A lysine on a loop of the target, a spore coat protein U domain-containing protein, sat between the heavy chain (HC) and light chain (LC) of an antibody Fv, paired with an acidic side chain from each. All the structures and outcomes described here were computed, and none was measured at the bench.

Target sequence: MNREIPCGNVRTIVPTALLLLGLMVSSSAQAEPVISTKITSHALGAFAVLVVGNGLRTCVSLIYNKPVLGPDLKLNTPNDYQLYAMSTVNCQPGTSMAGLYGTLGFQGSNSGTLDISVSNSGFSYRAHR

Starting Fv: VH: QVQLVQSGAEVKKPGSSVKVSCKASGYTFSNYFIHWVRQAPGQGLEWMGIIPAKYGQTYYNQRFKGRVTITADESTSTAYMELSSLRSEDTAVYYCARESLRQPGADYWGQGTLVTVSS VL: DIVMTQTPLSLSVTPGQPASISCRSSQSLLYGNGDNYLHWYLQKPGQSPQLLIYKASNRFSGVPDRFSGSGSGTDFTLKISRVEAEDVGVYYCMQDYLPPFTFGQGTKLEIK

A model of the two together, with the target as the first chain:
């Protein structure tokens, strides 16, 4: 039916198990680490991305073929974030685009920027400093 | 022949509004962004905002958000920029420029519209 | 906002000699796909700006091959191999990596 996202798993972007974490886990009650996001649409019908998870619900309006700022995402959260490509600029209910969604999860300490791209084939992710 | 033809020069009093038009011809309007960029006398270029002619959300430079409104009318192939609550420092030439959705860079610019704000 | 800094702000060049203009951004303009969101424009006296170079190094259609762009990340250069009289004007770098999009201050090129 639905479910699996071809390229929606950020765990492959975070060099994963390695960064994990597990390593760093106990270090902090201080500030929670975040990763900043930039989102680009390569799909003309995708006018926004709705990002949901871990207390966040944010609609990010897109500019075709140009990056825009998305929300900062917390690392080491109990649940993954969900991303939905939206056919409206303001993420109106019921306007999620069928089959165009992504899931993001982070482990360990990771700083820098996550580049998020949405195309007609799905979401893709690339972390960089 | 690609053209962007802007409305004529305007003289405005502080506190008023101005609406500049940008009529596009010679290409498929819906396949392009329209930028608005201004240039104060003797100064550099300042980006005001971008609108996809048919798709997507208008983005504004935060410096102008609340005072600037950018719109596009696909049926007339015309973009508009309206700046409200004018001040003397808004005296500038205002340009529209197109950018292809597929090829980066603002490749054709309107002739510019001088807006003078003075008492 | 991403700050774009051009040097020099003014150039006086003998015709036939090379010119070089530097543009530096306050943060990287390199996107994950390898593109640099940096463009160069020329504004000739009394005219609207015109596109010269897009994505740091690509000449726009009709731009003479004496113009070239290079650089990546935060440091970019526009070169004119042999300056001609019609090259007079103000050169701007511009980033469209993140809104608000911003221009450098401009570099005025004059003929000696």
């Amino acid at each position: 039916m639905n479910r699996e996202i071809p390229c929606g798993n950020v765990r492959t972007i975070v060099p994963t198990a390695l960064l994990l974490l597990g390593l760093m886990v106990s270090s902090s009650a201080q500030a929670e680490p975040v990763i900043s996001t930039k989102i680009t649409s390569h799909a003309l019908g995708a006018f926004a991305v709705l990002v949901v998870g871990n207390g966040l619900r944010t609609c990010v309006s897109l500019i075709y073929n140009k990056p825009v700022l998305g929300p900062d995402l917390k690392l080491n959260t109990p649940n993954d974030y969900q991303l939905y490509a939206m056919s409206t600029v303001n993420c109106q209910p019921g306007t999620s685009m069928a089959g165009l969604y992504g899931t993001l999860g982070f482990q360990g300490s990771n700083s820098g920027t996550l580049d998020i791209s949405v195309s007609n084939s799905g979401f893709s992710y690339r972390a960089h400093r | 022949q690609v053209q962007l033809v802007q409305s004529g020069a305007e003289v405005k009093k502080p506190g008023s509004s101005v609406k500049v038009s940008c009529k596009a011809s010679g290409y498929t309007f819906s396949n392009y962004f329209i930028h608005w960029v201004r240039q104060a006398p003797g100064q550099g270029l300042e980006w005001m905002g971008i609108i996809p002619a048919k798709y997507g959300q208008t983005y504004y430079n935060q410096r102008f958000k609340g005072r600037v409104t950018i719109t596009a009318d696909e049926s007339t192939s015309t973009a508009y920029m309206e700046l409200s609550s004018l001040r003397s420092e808004d005296t500038a030439v205002y340009y529209c420029a197109r950018e292809s959705l597929r090829q980066p860079g603002a490749d054709y610019w309107g002739q510019g519209t001088l807006v003078t704000v003075s008492s | 906002d991403i700050v774009m800094t051009q040097t020099p702000l003014s150039l006086s060049v003998t015709p036939g000699q090379p010119a070089s203009i530097s543009c530096r951004s306050s943060q990287s303009l390199l996107y994950g796909n390898g593109d640099n969101y940096l463009h160069w424009y020329l504004q000739k006296p009394g005219q609207s700006p015109q596109l010269l170079i897009y994505k740091a190094s690509n000449r726009f259609s009709g731009v003479p091959d004496r113009f070239s762009g290079s650089g990546s990340g935060t440091d970019f250069t526009l070169k004119i191999s042999r300056v001609e009289a019609e090259d007079v004007g103000v050169y701007y770098c511009m980033q469209d990596y993140l809104p608000p999009f911003t221009f450098g201050q401009g570099t005025k090129l004059e003929i000696k």

Numbering runs sequentially along each chain, not by an antibody scheme. Binder residues carry HC or LC, and unprefixed residues belong to the target.

The lysine was Lys66, and its salt-bridge partners were HC Glu99 and LC Asp96. HC Phe33, HC Ile50 and LC Phe101 also lay against it. Broadly, the HC covered the preceding stretch, Ser61 to Asn65, while the LC covered Pro67 to Leu69 and reached nearby strands. Each variant made one swap in the running best.

## HC Y55F

HC Y55F was predicted to have essentially no effect on binding. In CDR-H2, HC Tyr55 rested against Phe47 on a target strand, and phenylalanine did the same. The swap removed only the hydroxyl, which apparently contributed little beside this nonpolar ring. The starting design remained the running best.

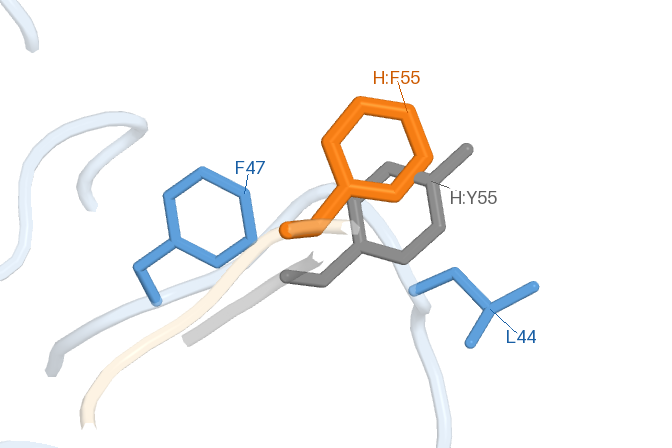
HC Y55F beside target Leu44 and Phe47, with the old side chain in gray, the new one in orange and target residues in blue. Only one of the repeated predictions is pictured each time, with dashes for its possible hydrogen bonds; only those that persist from model to model count as bonds in the text.

## LC F101L

Computationally, the binder carrying LC F101L bound less favorably than the running best. The CDR-L3 phenylalanine had lain against Lys66, whereas the leucine variant could not be placed with confidence. Leucine is hydrophobic too, so my inference is that the lysine's long side chain was better served by a broad, flat ring.

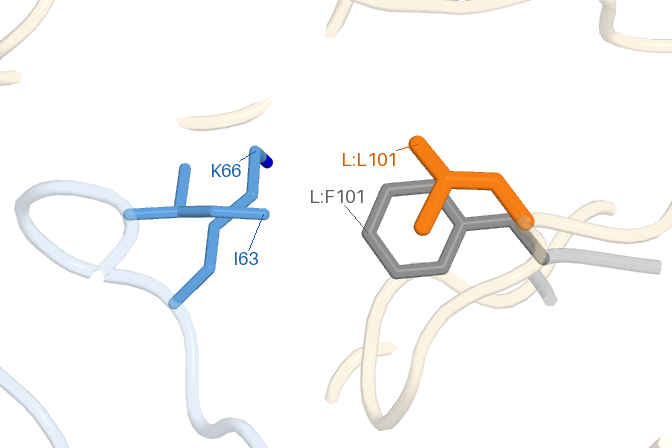
LC F101L with target Ile63 and Lys66.

## LC Y31V

The LC Y31V variant showed about the same predicted binding and was not kept. In CDR-L1, the tyrosine had hydrogen-bonded to Thr40 and Ser117 and touched Asp115, while the short valine made no lasting contact. Elsewhere, LC Tyr97 gained a hydrogen bond to Lys38 and HC Gln57 reached Phe47, although HC Tyr59 lost its bond to the Ser61 backbone. Those gains may have offset the losses.

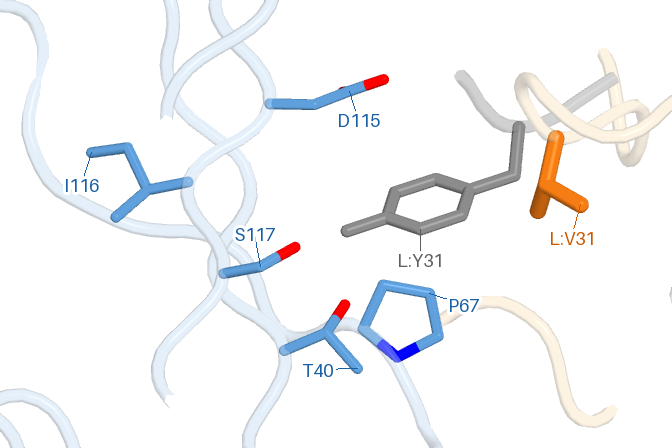
LC Y31V among target Thr40, Pro67, Asp115, Ile116 and Ser117.

## LC F101W

LC F101W weakened predicted binding sharply. With tryptophan in place of the phenylalanine that flanked Lys66, no reliable complex emerged. Aromatic character alone was evidently insufficient. Taken with the leucine result, this suggested a space fitted to phenylalanine, which a fused double ring might overfill.

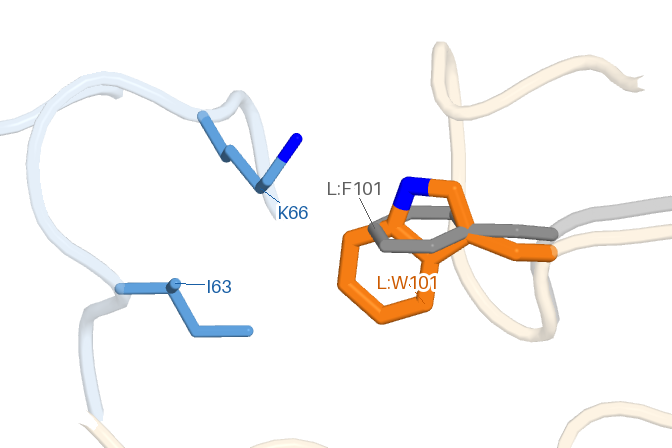
LC F101W next to target Ile63 and Lys66.

## LC G32H

In the calculations, the binder carrying LC G32H bound more favorably than the running best and took its place. The CDR-L1 glycine had used its backbone to hydrogen-bond with Asp115 and Arg126. Histidine traded those bonds for packing against the same strand residues, plausibly covering surface that glycine left open.

The interface also shifted farther away. HC Tyr55 picked up Leu44 and HC Gln57 picked up Phe47, while HC Tyr59 lost its bond to the Ser61 backbone and LC Tyr31 let go of Asp115 and Ser117. The benefit therefore need not have been entirely local.

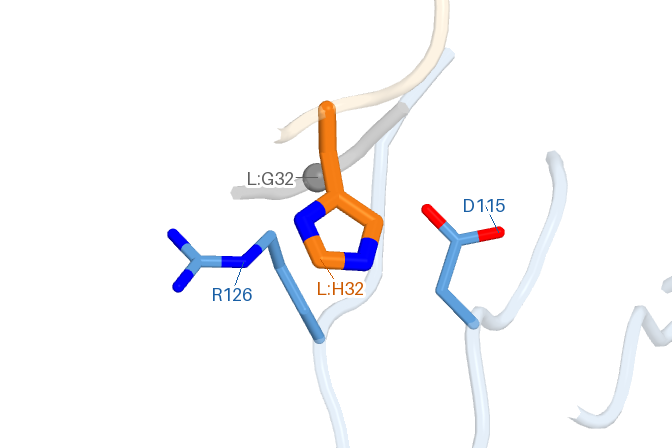
LC G32H with target Asp115 and Arg126.

## HC L101D

The HC L101D variant showed far poorer predicted binding. This CDR-H3 leucine had leaned on Tyr64 while its backbone hydrogen-bonded to Asn65. The aspartate version gave no trustworthy pose. A short, charged side chain is a poor replacement for hydrocarbon against an aromatic ring, and the cost of stripping water from it probably added to the loss.

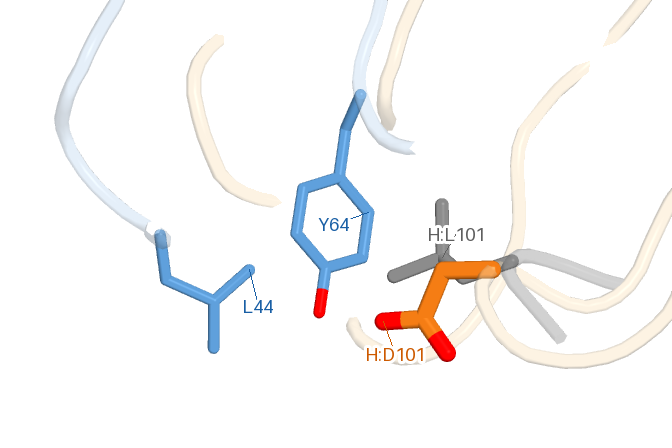
HC L101D near target Leu44 and Tyr64.

## LC Y31I

LC Y31I weakened binding in the model. In the running best, the tyrosine hydrogen-bonded to Thr40 and lay against Pro67, and isoleucine held no steady contact in its place. Valine had been tolerated despite also losing contact, but that was before LC His32 arrived next door. Either the new neighbor or isoleucine's extra bulk could account for the difference, and these variants did not separate the two.

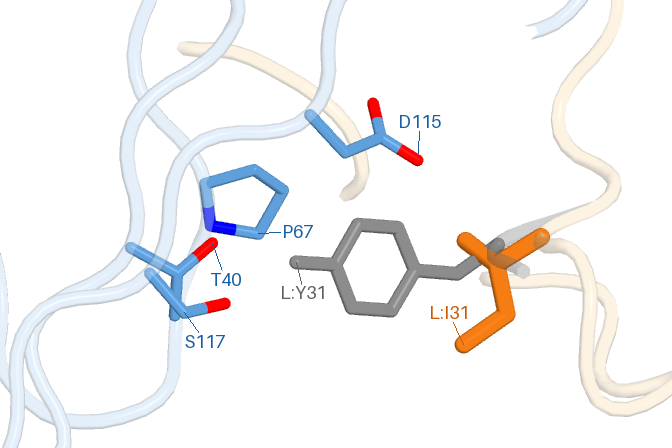
LC Y31I with target Thr40, Pro67, Asp115 and Ser117.

## HC Y59R

Computationally, the binder carrying HC Y59R bound much less favorably than the running best. The CDR-H2 tyrosine had spread across Ser61, Ile63 and Val68. Arginine kept Ile63 and made a hydrogen bond to the Ser61 backbone, but gave up Val68. That bond seemingly could not repay the loss of ring packing and the introduction of a charge beside a largely nonpolar patch.

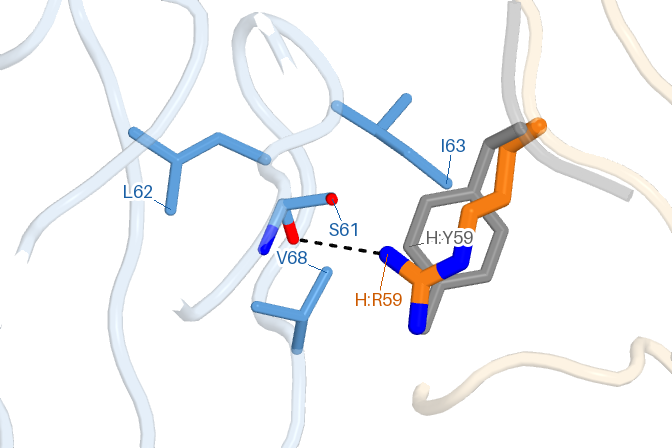
HC Y59R alongside target Ser61, Leu62, Ile63 and Val68.

## HC F33D

The HC F33D variant showed much poorer modelled binding. In CDR-H1, the phenylalanine had spanned Ile63, Tyr64 and Lys66, and with aspartate the binder's placement became uncertain. Another acid near a lysine can look attractive, but Lys66 already had acidic partners. The swap probably removed a hydrophobic wall while crowding like charges together.

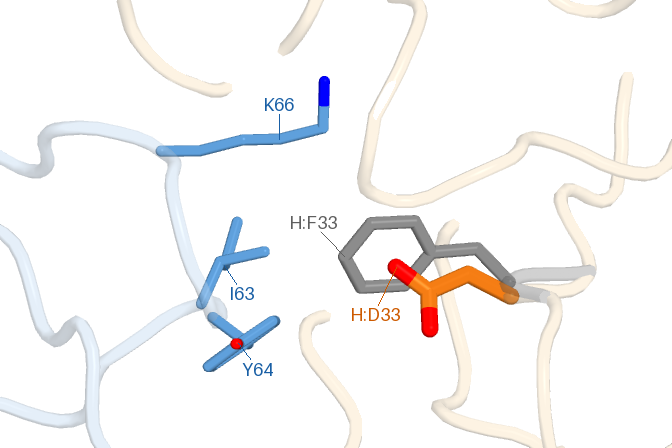
HC F33D laid onto the earlier design's pose, with target Ile63, Tyr64 and Lys66.

## LC L98Y

LC L98Y was predicted to weaken binding. The CDR-L3 leucine had touched Lys38, Pro67, Val68 and Leu69, and tyrosine retained all but Pro67. Neighboring LC Tyr97 also lost Pro67, while LC Tyr37 gained it. The larger ring may have disturbed the way CDR-L3 sat around that proline.

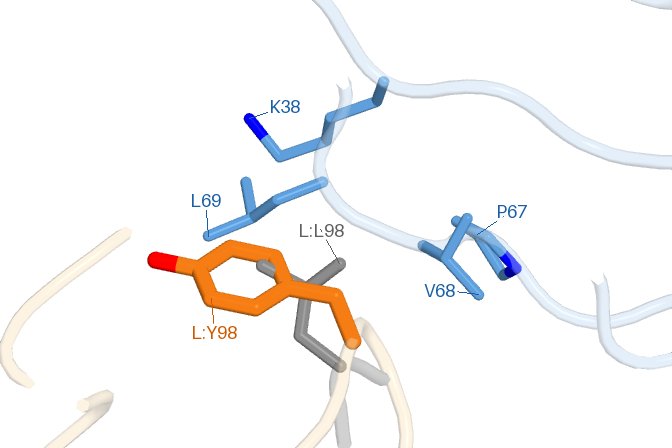
LC L98Y with target Lys38, Pro67, Val68 and Leu69.

## HC Y55L

The binder carrying HC Y55L was computed to bind more favorably than the running best, and the swap was carried forward with LC G32H. Tyrosine had contacted Leu44 and Phe47, yet leucine only grazed Phe47, so the local contacts did not explain the gain. Across the interface, LC Tyr31 added packing against Thr40 and hydrogen bonds to His42 and Ser117. Perhaps the smaller side chain let the Fv settle differently, as the nearly tyrosine-sized phenylalanine had not.

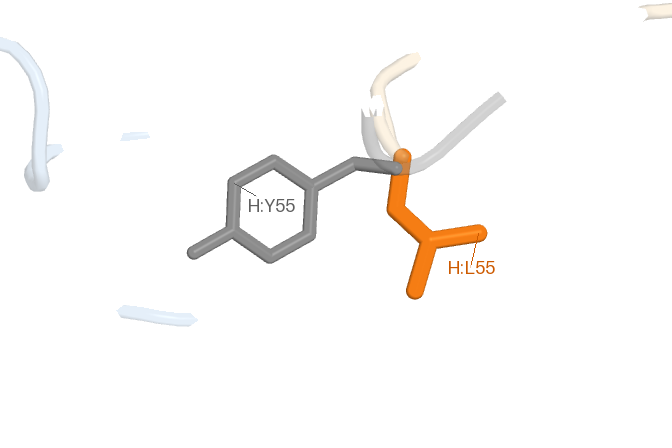
HC Y55L, with the old binder laid onto the new pose and no target residue near enough to be drawn.

## HC E99H

The HC E99H variant showed far poorer computed binding. It removed the CDR-H3 glutamate that formed a salt bridge with Lys66, and no convincing bound arrangement was found. Histidine is bulkier and mostly neutral, so it presumably could not balance the lysine's positive charge as the carboxylate had.

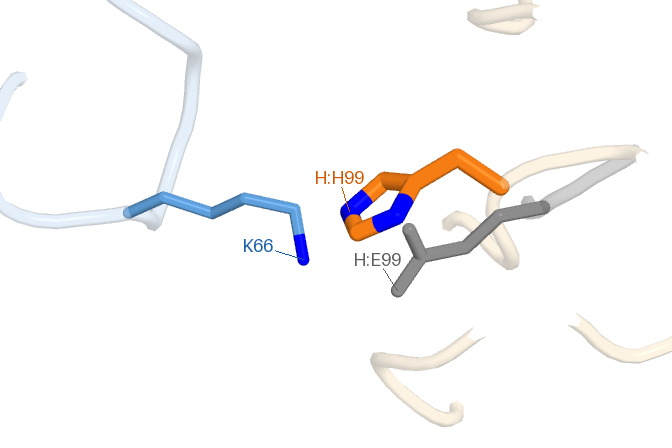
HC E99H superposed on the earlier design's pose, with target Lys66.

## HC E99P

HC E99P greatly weakened predicted binding. Again the carboxylate facing Lys66 was gone, and again the pose was unreliable. Proline might also have distorted the base of CDR-H3, but the simplest reading of both swaps was that the lost charge mattered and LC Asp96 alone could not make up for it.

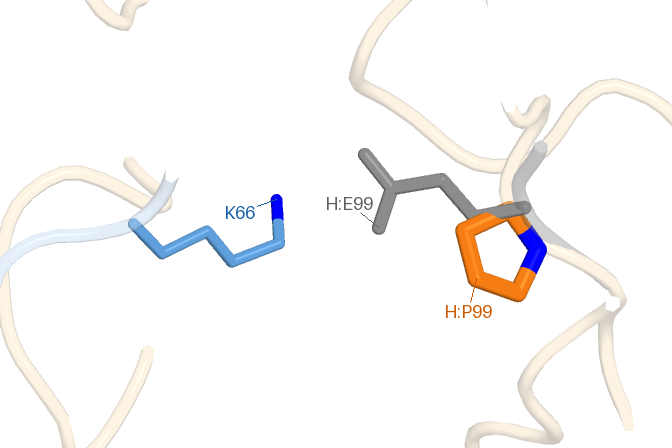
HC E99P laid onto the earlier design's pose, beside target Lys66.

## HC P52Q

Computationally, the binder carrying HC P52Q bound more favorably than the running best and replaced it, keeping both earlier swaps. The CDR-H2 proline had made no persistent contact, whereas the longer glutamine reached Leu44. HC Leu55 now met Leu44 too, HC Ile50 met Ile63, and LC His32 gained a hydrogen bond to Arg126.

In exchange, HC Gln57 left Val89, and LC Tyr31 lost its Thr40 packing and its bond to His42. Added reach and release from proline's backbone constraint may both have helped CDR-H2 fit the target.

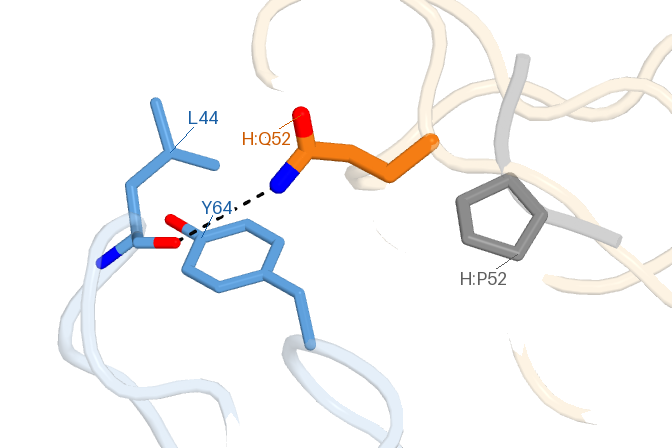
HC P52Q with target Leu44 and Tyr64.

## LC F101P

The LC F101P variant showed much poorer predicted binding. By this stage the phenylalanine touched Ile63 as well as Lys66, and with proline the complex could not be modelled confidently. Proline has little reach and restricts the backbone, so the result again suggested a need for phenylalanine's particular size and shape.

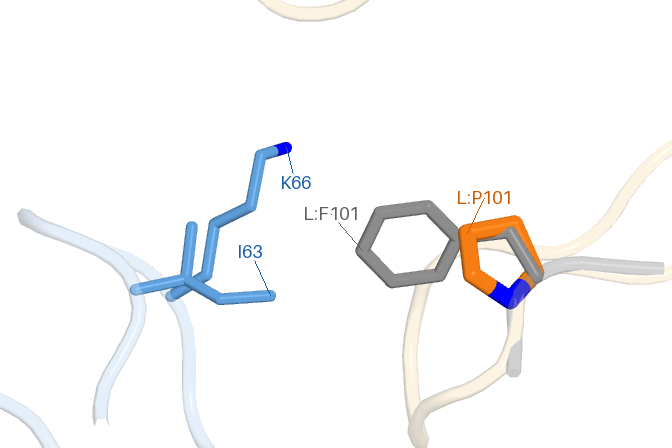
LC F101P superposed on the earlier design's pose, with target Ile63 and Lys66.

## LC L98T

LC L98T weakened modelled binding. Threonine formed a hydrogen bond to Lys38 but surrendered the leucine's contacts with Pro67 and Val68. LC Tyr37 gained Pro67, while LC Pro99 lost Ile63 and LC His32 lost its bond to Arg126. Since both a larger ring and a smaller polar side chain had fared worse, a medium-sized aliphatic residue seemed to suit this stretch of loop.

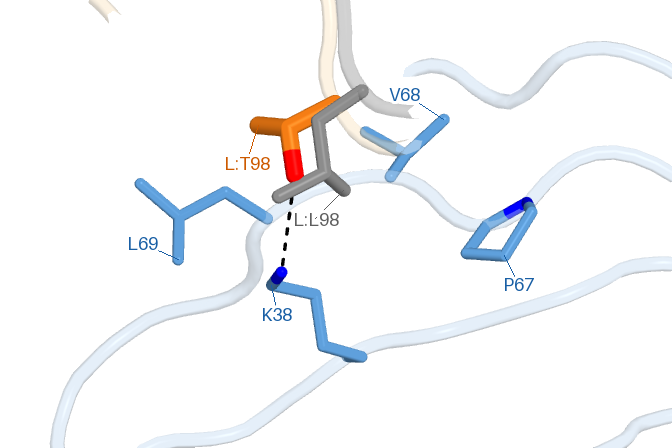
LC L98T among target Lys38, Pro67, Val68 and Leu69.

## HC F33I

The binder carrying HC F33I was predicted to bind less favorably than the running best. Isoleucine maintained none of the ring's contacts with Ile63, Tyr64 and Lys66. The penalty was milder than for aspartate, though in a different background. Hydrophobicity probably counted for something here, but spanning those residues appeared to require the ring's reach.

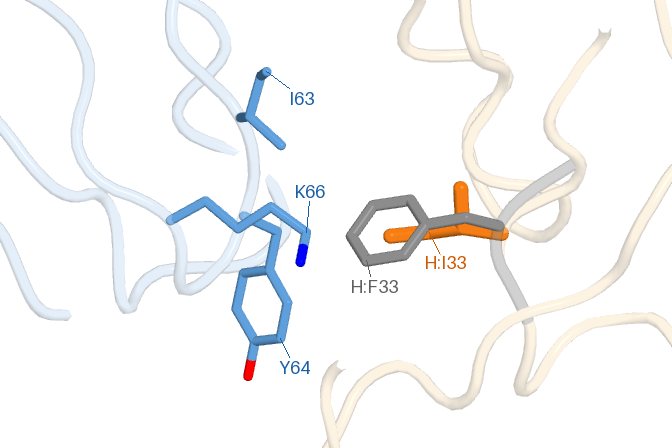
HC F33I with target Ile63, Tyr64 and Lys66.

## The final design and what the target favored

The best design overall carried LC G32H, HC Y55L and HC P52Q. Its predicted binding was far better than that of the start, and its interface was modelled with confidence.

Final Fv: VH: QVQLVQSGAEVKKPGSSVKVSCKASGYTFSNYFIHWVRQAPGQGLEWMGIIQAKLGQTYYNQRFKGRVTITADESTSTAYMELSSLRSEDTAVYYCARESLRQPGADYWGQGTLVTVSS VL: DIVMTQTPLSLSVTPGQPASISCRSSQSLLYHNGDNYLHWYLQKPGQSPQLLIYKASNRFSGVPDRFSGSGSGTDFTLKISRVEAEDVGVYYCMQDYLPPFTFGQGTKLEIK

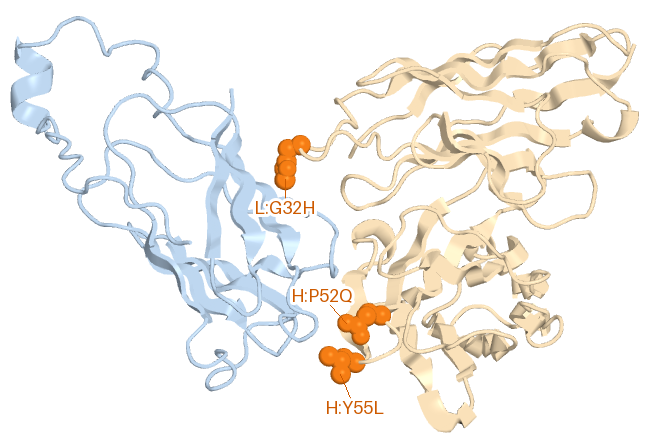
The whole final complex, with the target in pale blue, the binder in pale orange and the side chains that differ from the start as orange spheres.

Above all, the predictions favored an acidic, ring-lined pocket for Lys66. HC Glu99 and LC Asp96 supplied the charge, although only the former was varied, and HC Phe33 and LC Phe101 supplied the walls. The loop on either side of the lysine favored mostly nonpolar packing, with HC Leu101 on Tyr64, HC Tyr59 over Ser61 and Ile63, and LC Leu98 on Pro67 and Val68.

The edges allowed more change. There the predictions preferred LC His32 against Asp115 and Arg126, HC Gln52 reaching Leu44, and the aliphatic HC Leu55 beside Leu44 and Phe47. With LC His32 present, they also favored keeping LC Tyr31 and its hydrogen bond to Thr40.

By these predictions, the swaps to avoid were those that removed the glutamate from the lysine pocket, changed the size or shape of its phenylalanines, put charges against the loop's hydrophobic residues, or replaced the leucine on Pro67 and Val68 with a bulky ring. Nor did a new hydrogen bond make up for lost nonpolar packing along that loop.